Side-chain swaps in a minibinder against an archaeal PadR domain protein

The target was the transcription regulator PadR N-terminal domain-containing protein from a Thermoprotei archaeon.

Target sequence: MCYSDKYCRGPHLIKDIPVRGLMRIAILSIIKQKPVYGSEIHQIVRNKIGLDVPKSIIYILLRRMERNGFIISNWDVSGSGPAKRVYRITDMGLEYLNDSIDRLRKVVPIISNIIDIFEKGDRNE

Starting binder sequence: PELTEEELEEFIIGVADYLIDETPDGEVSRDGYRVLNRVMDMSPDELRALIARYPDPADAIAYLRQQ

Predicted complex (target, then binder):
């Protein structure tokens, strides 16, 4: 089992790439769109974003973000089945998310440039 | 030497894994949510004391459900 993010990854994750910060951004981006359940968040992270992390990590991050005031949650008891926990983004969470996306936009071209240098591989002698 | 912050996090992960695994849909029950949040809200010293008494997450969960 993973006792840190460096060992708890999907099939293509490299241990040196920091994913914990990306996970917070991903979760908040999902919650921003509409209120969601924890299981839905996990499915979207895996299927749309391609990060294969354990459900336990999702719930731990959700609790931490709620303690920090970035999200709130309530029990959805509308049906006759077991209640499910629904998560919603707060104004503070949205501000954090927008700032984080702005920083990420700056990092994407840097990452692209590094990969381009590697792929150009050939140097004239 | 005392359990490190990383080892405390591993225990919290184990608690969360157990609580998720006991539901068929991968949600956390109302009681499971209460227990997880209680464990996550403990100070490092409180968590160390819990682990010292109940090193298996299943046993810690059973204890906390009685409280």
């Amino acid at each position: 089992m993973c006792y840190s993010d460096k060992y708890c990854r999907g099939p293509h994750l490299i241990k040196d790439i920091p994913v914990r910060g990306l996970m917070r951004i991903a979760i908040l981006s999902i919650i921003k769109q509409k209120p969601v359940y924890g299981s839905e968040i996990h499915q979207i992270v895996r299927n749309k974003i391609g990060l294969d992390v354990p459900k336990s990590i999702i719930y731990i991050l959700l609790r931490r973000m709620e303690r920090n005031g970035f999200i709130i949650s309530n029990w959805d008891v509308s049906g006759s089945g077991p209640a499910k926990r629904v998560y919603r983004i707060t104004d503070m969470g949205l501000e954090y998310l927008n700032d984080s996306i702005d920083r990420l936009r700056k990092v994407v071209p840097i990452i692209s440039n590094i990969i381009d240098i590697f792929e150009k591989g050939d140097r004239n002698e | 030497p005392e359990l490190t912050e990383e080892e405390l996090e591993e225990f919290i992960i184990g608690v969360a894994d157990y609580l998720i695994d006991e539901t068929p849909d991968g949600e956390v029950s109302r009681d499971g949510y209460r227990v997880l949040n209680r464990v996550m809200d403990m100070s490092p010293d409180e968590l160390r004391a819990l682990i010292a008494r109940y090193p298996d997450p299943a046993d810690a969960i059973a204890y906390l459900r009685q409280q």

All structures and effects on binding reported here were computed by a model, and none was measured in a laboratory.

Step 1. The binder first received E10Y+I13L+N37Q. In its first helix, Glu10 had no steady contact and Ile13 lay against target Ile57 and Ile60; in its second, Asn37 met target Arg63. With these swaps, predicted binding stayed put. Tyr10 only grazed the target, while Leu13 and Gln37 kept the old partners, which probably explained the tie. The starting design was retained.

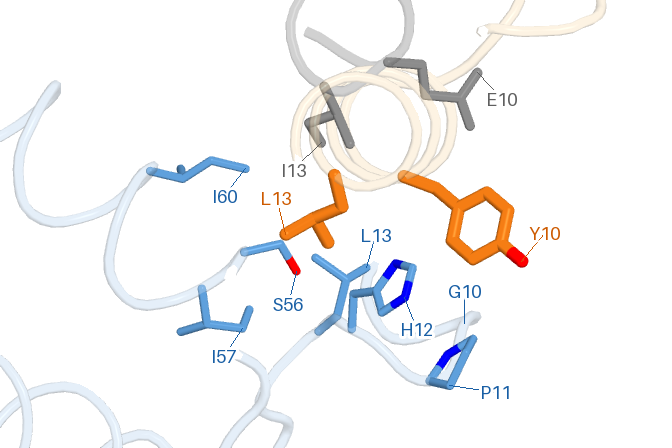
I13L and E10Y near target His12, Ser56, Ile57 and Ile60, with old side chains gray, new ones orange and target residues blue. The close-ups each come from a single predicted structure, whose polar contacts are dashed; the description keeps to bonds found in a majority of the models.

Step 2. E6W+R30Q replaced Glu6, which brushed target Tyr3, and Arg30, which rested on target Trp75. Relative to the best design so far, this gave an equivalent predicted binder. Trp6 settled on target Tyr3 and Gln30 reached target Ala83 as well as Trp75, but the extra packing apparently added little.

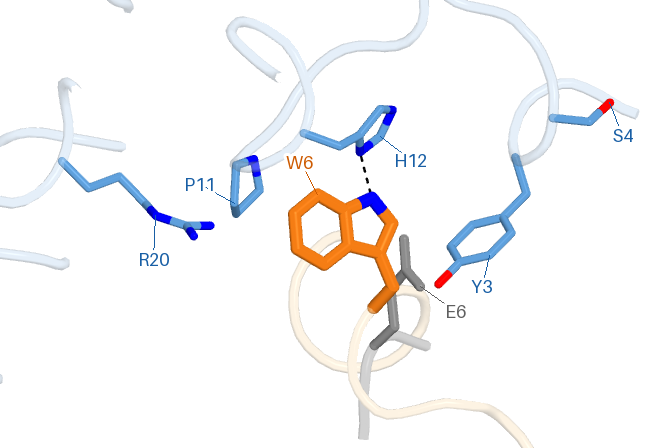
E6W near target Tyr3, His12 and Arg20.

Step 3. E10M+E27A+R30L changed positions 10 and 30 along with loop residue Glu27, which hydrogen-bonded to target Ser39 and Tyr59 and lay against Lys84. Predicted binding was greatly reduced. Met10 made no steady contact, Leu30 stayed on target Trp75, and Ala27 merely skimmed Tyr59. Losing the carboxylate's hydrogen bonds was a plausible cause, though it was not isolated.

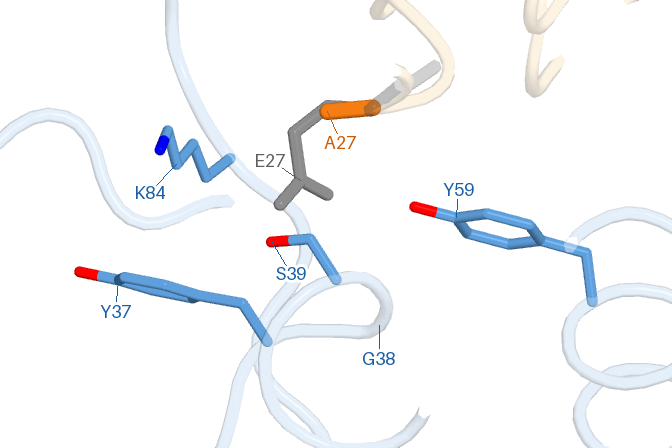
E27A near target Ser39, Tyr59 and Lys84.

Step 4. V28Y+Y33F altered loop residue Val28, next to target Tyr59, and second-helix Tyr33, which lay on target Trp75 and Arg85 and hydrogen-bonded to Glu66, Ser73 and Arg85. Modelled binding held level. Tyr28 stayed on target Tyr59, and Phe33 kept the packing without the hydrogen bonds, suggesting that the ring mattered more than its hydroxyl.

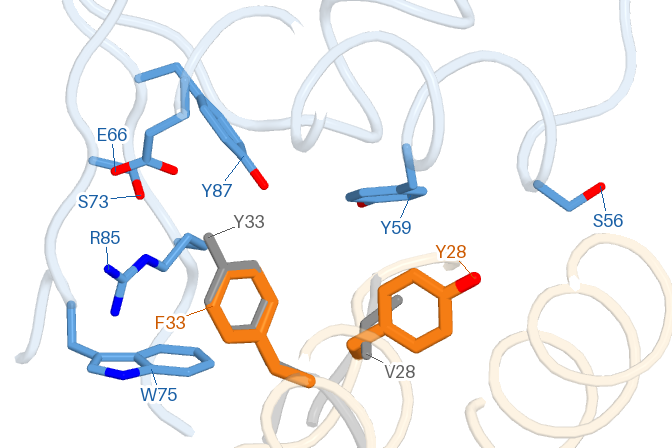
Y33F and V28Y near target Tyr59, Glu66, Trp75 and Arg85.

Step 5. D25E+M40D changed loop residue Asp25, at the fringe of target Lys55 and Lys84, and second-helix Met40, which covered target Ile60, Arg63 and Arg64. The result was a poorer predicted binder than the best design so far. Glu25 remained marginal. Asp40 formed salt bridges with target Arg64 and Arg67 but left Ile60 and Arg63, so charge pairing may not have repaid the lost nonpolar cover.

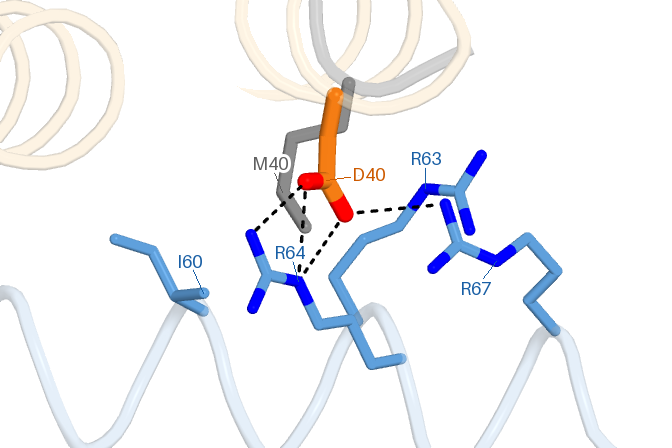
M40D near target Ile60, Arg63, Arg64 and Arg67.

Step 6. I12E+L36F replaced first-helix Ile12, which contacted target Ile60, and second-helix Leu36, which hardly reached target Tyr59. Predicted binding improved. Glu12 formed a salt bridge with target Arg64, and Phe36 spread across Tyr59, Ile60 and Arg63 on the same target helix. Either the charge pair or the larger ring could have been responsible. Both swaps were carried forward.

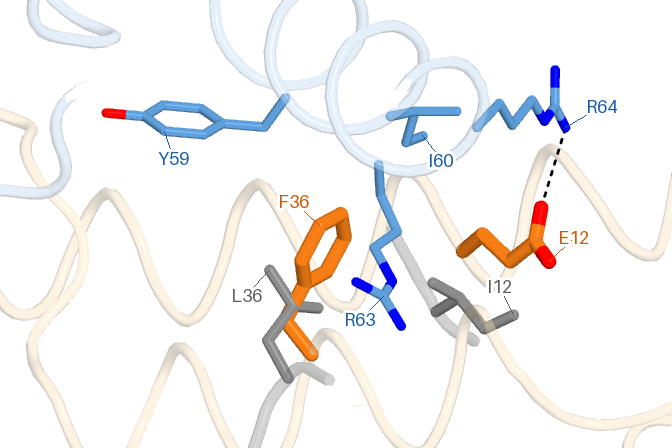
L36F and I12E near target Tyr59, Ile60, Arg63 and Arg64.

Step 7. F11W+D25E+D41G changed first-helix Phe11, which lay on target Tyr3, the marginal Asp25, and second-helix Asp41, which paired with target Arg63 and Arg67. Computed binding went down. Trp11 lost steady contact, Glu25 stayed peripheral and Gly41 formed no salt bridges. The missing contacts, or glycine's tendency to loosen helices, could have accounted for the decline.

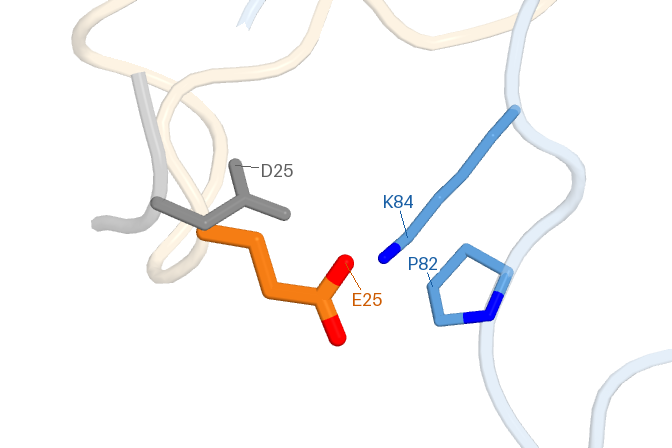
D25E near target Pro82 and Lys84.

Step 8. E12K+F36L revisited Glu12, paired with target Arg64, and Phe36, on target Tyr59, Ile60 and Arg63. Against the best design so far, it yielded a weaker predicted binder. The binder docked differently, with Lys12 on target Tyr59 and Leu36 on Ser56, Tyr59 and Ile60. Repulsion from the target's arginines and loss of the ring were both possible reasons.

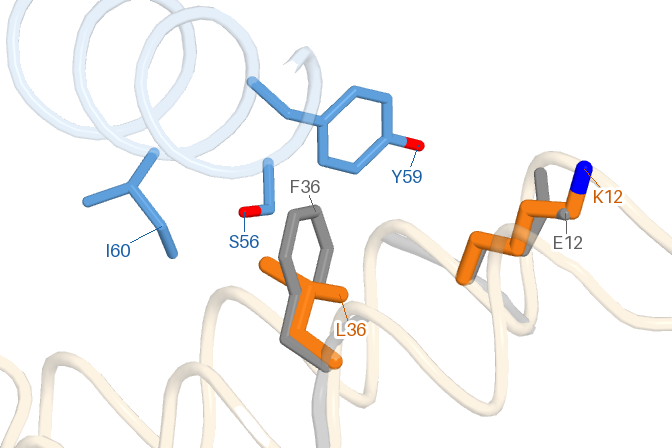
F36L and E12K near target Ser56, Tyr59 and Ile60, with the old binder superimposed on the new pose.

Step 9. D25W+R30M replaced Asp25, loosely near target Lys55 and Lys84, and Arg30, on target Trp75. Modelled binding was essentially unchanged. Trp25 leaned on target Pro82, and Met30 on Trp75 and Ala83. As in step 2, added packing at the rim seemed to bring little.

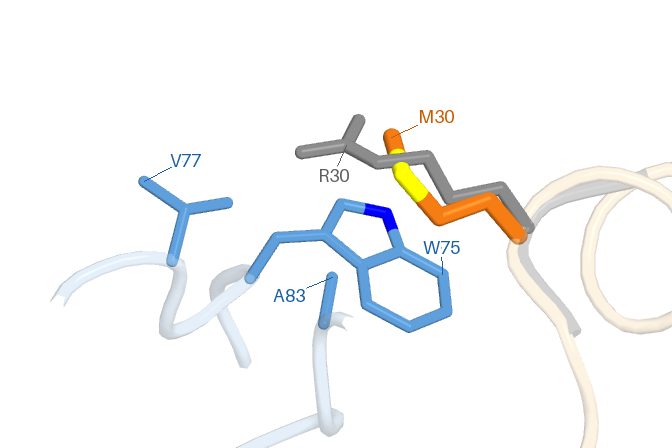
R30M near target Trp75, Val77 and Ala83.

Step 10. E10L+A16G+Y33I changed Glu10, which grazed target Tyr3, first-helix Ala16, against target Ser56, and Tyr33, which lay on target Trp75 and Arg85 and now hydrogen-bonded to Tyr87. Predicted binding fell sharply. The pose shifted, and none of the new residues held a steady contact. Losing the flat ring and placing glycine in a helix may both have contributed.

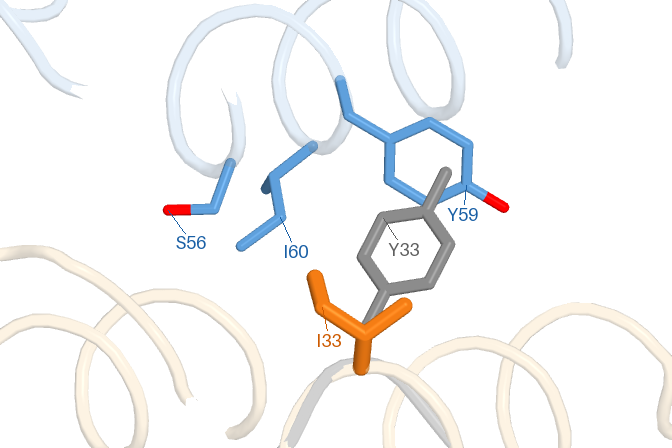
Y33I with target Ser56, Tyr59 and Ile60, the old binder superimposed on the new pose.

Step 11. E10V+D25Y altered Glu10 and Asp25, which only skirted target Tyr3 and target Lys55 and Lys84, respectively. The variant was predicted to match the best design so far. Val10 had no steady partner and Tyr25 rested on target Pro82, consistent with both positions being peripheral.

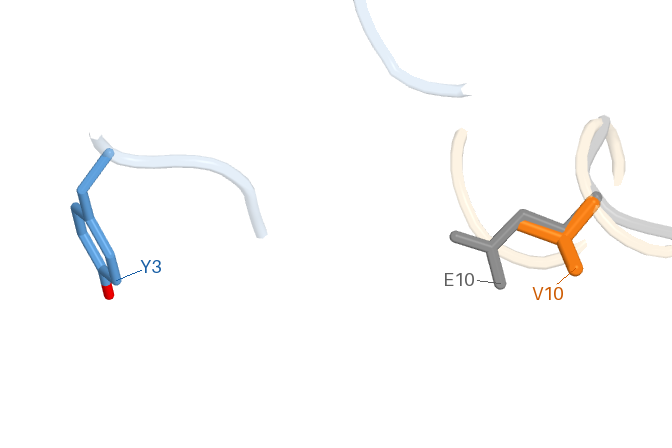
E10V near target Tyr3.

Step 12. E10Q+I20Q+D56G changed Glu10, first-helix Ile20, which sat against target Lys55, Ser56 and Tyr59, and the binder's loop residue Asp56, which had no steady contact. Computed binding was much reduced. Gln20 kept the same neighbours, Gln10 and Gly56 made no steady contacts, and binder Glu27 lost its packing on target Ser39. These small changes did not explain so large a drop.

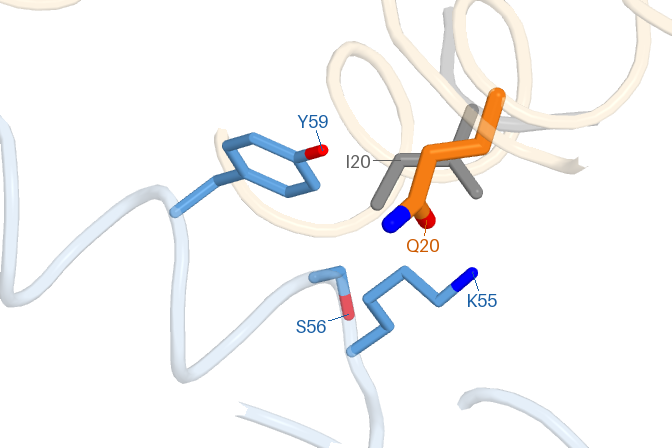
I20Q near target Lys55, Ser56 and Tyr59.

Step 13. E10D+R30L replaced Glu10, at the edge of target Tyr3, and Arg30, on target Trp75. Expected binding went down. Asp10 had no steady contact, Leu30 remained on target Trp75, and binder Glu27 lost a hydrogen bond to the backbone of target Ser39. As in steps 3 and 12, a decline coincided with a disturbed Glu27, although causation was not established.

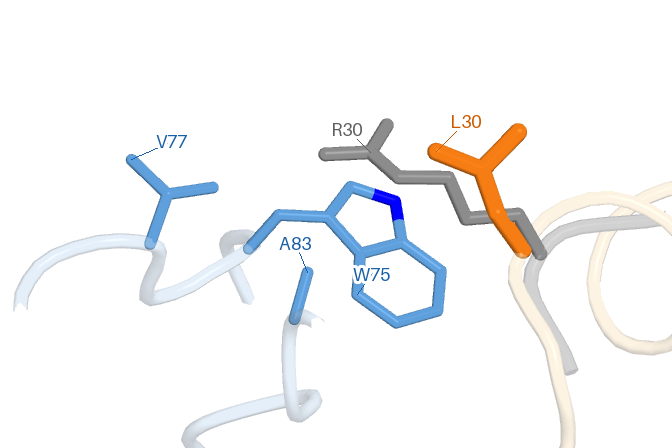
R30L near target Trp75, Val77 and Ala83.

Step 14. I20S+V28I+N37D changed Ile20, against target Lys55, Ser56 and Tyr59; Val28, on target Tyr59; and Asn37, on target Arg63. Relative to the best design so far, this made a better predicted binder. Ser20 still touched target Lys55 and Tyr59, Ile28 added a backbone hydrogen bond to Tyr59, and Asp37 formed salt bridges with Arg63 and Arg85. Binder Asp21 and Asp25 also paired with target Lys55 and Lys84, while binder Glu27 lost its bond to target Tyr59. Better charge matching probably helped, though no swap was isolated. All three were carried forward.

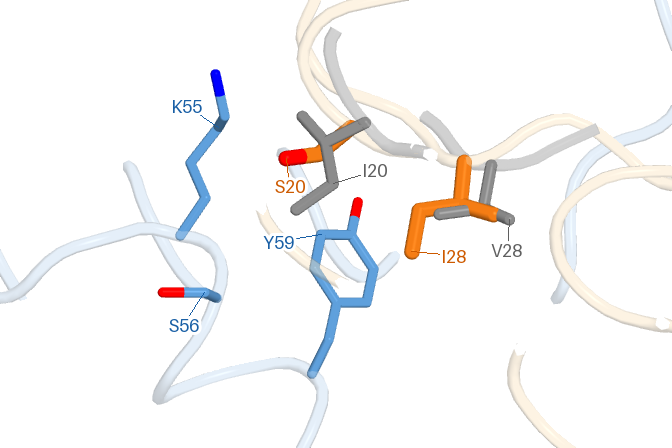
I20S and V28I near target Lys55, Ser56 and Tyr59.

Step 15. E9R+Y33F replaced first-helix Glu9, salt-bridged to target Arg20 and Arg64, and Tyr33, which lay on target Tyr59, Trp75 and Arg85 and hydrogen-bonded to Tyr87. Predicted binding was about the same. Phe33 kept the packing, again suggesting a dispensable hydroxyl. Arg9 sat close to the target's like-charged Arg20 and Arg64, and the contacts did not explain why this was tolerated.

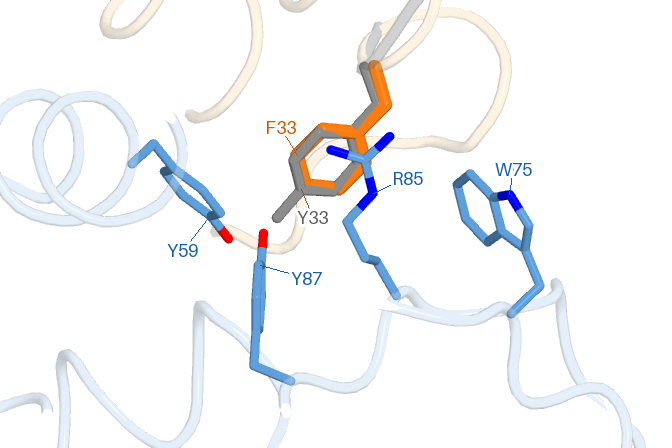
Y33F near target Tyr59, Trp75, Arg85 and Tyr87.

Step 16. D17E+I28L altered first-helix Asp17, hydrogen-bonded to target Ser56, and Ile28, on target Tyr59. Modelled binding stayed put. Glu17 touched target Ser56 without the bond, which apparently mattered little. Leu28 preserved both the packing and the backbone hydrogen bond to target Tyr59.

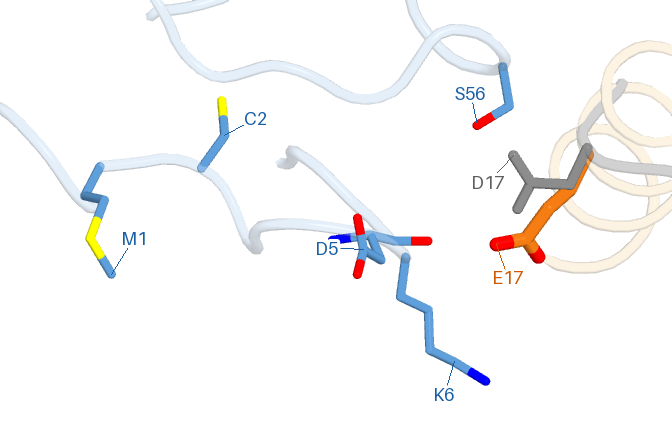
D17E near target Cys2, Lys6 and Ser56.

Step 17. Y18F+R30A changed first-helix Tyr18, which had no steady contact, and Arg30, on target Trp75. The variant was predicted to be equivalent to the best design so far. Phe18 stayed off the interface and even Ala30 reached target Trp75, so a long side chain seemed unnecessary there.

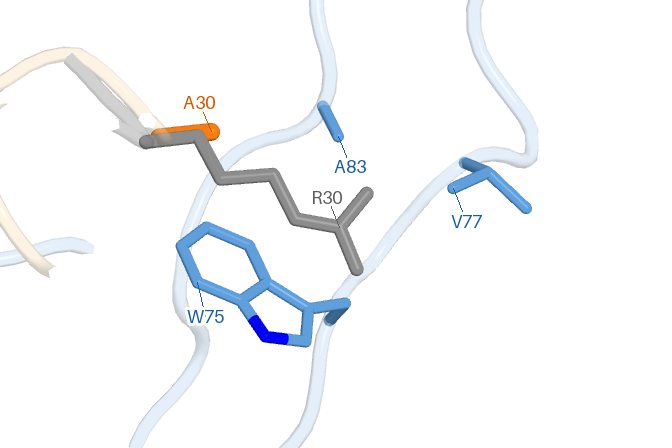
R30A near target Trp75, Val77 and Ala83.

Step 18. D25E+F36G replaced Asp25, now paired with target Lys84, and Phe36, on target Tyr59, Ile60 and Arg63. Predicted binding was greatly reduced. The pose shifted, Gly36 scarcely reached target Tyr59, and Glu25 traded the salt bridge for a backbone hydrogen bond to target Lys55. Binder Ser20 and Asp21 also lost their target contacts. Removing the central ring was the likeliest cause, although D25E had also accompanied the declines in steps 5 and 7.

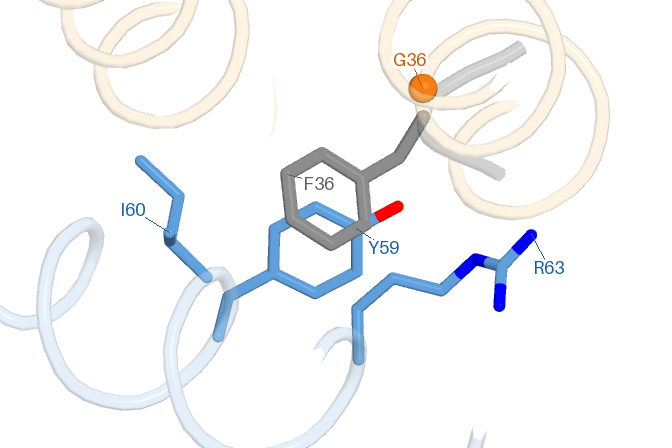
F36G near target Tyr59, Ile60 and Arg63.

The best design overall came from step 14 and carried I12E+I20S+V28I+L36F+N37D. It was predicted to bind far better than the starting design, with a confidently modelled interface.

Final binder sequence: PELTEEELEEFEIGVADYLSDETPDGEISRDGYRVFDRVMDMSPDELRALIARYPDPADAIAYLRQQ

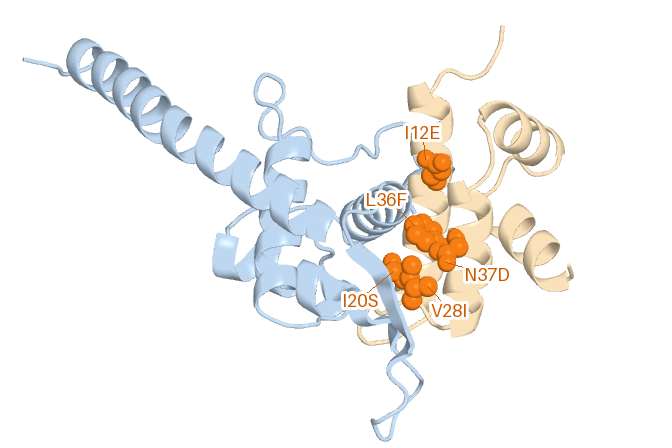
The final complex, with the target pale blue, the binder pale orange and side chains differing from the start as orange spheres.

The predictions favored nonpolar cover on the target helix bearing Ile57, Tyr59 and Ile60, supplied by binder Ile13, Phe36 and Met40, with isoleucine or leucine at position 28. They also favored an aromatic ring, tyrosine or phenylalanine, at binder position 33 against target Trp75 and Arg85. Around this core, acidic residues suited the basic target surface: binder Glu12 met target Arg64, Asp37 met Arg63 and Arg85, Asp41 met Arg63 and Arg67, and Asp21 and Asp25 met Lys55 and Lys84. Binder Glu27 hydrogen-bonded to target Ser39, and a small serine fitted at binder position 20.

Because swaps were always combined, the warnings were provisional. The predictions disfavored glycine at binder helix positions 16, 36 and 41, loss of the rings at 33 and 36, lysine at 12, alanine at 27 and aspartate at 40. Glutamate at 25, leucine at 30 and glutamine at 20 appeared only in poorer variants, for unclear reasons. Extra bulk at the rim, at binder positions 6 and 25, brought no predicted gain.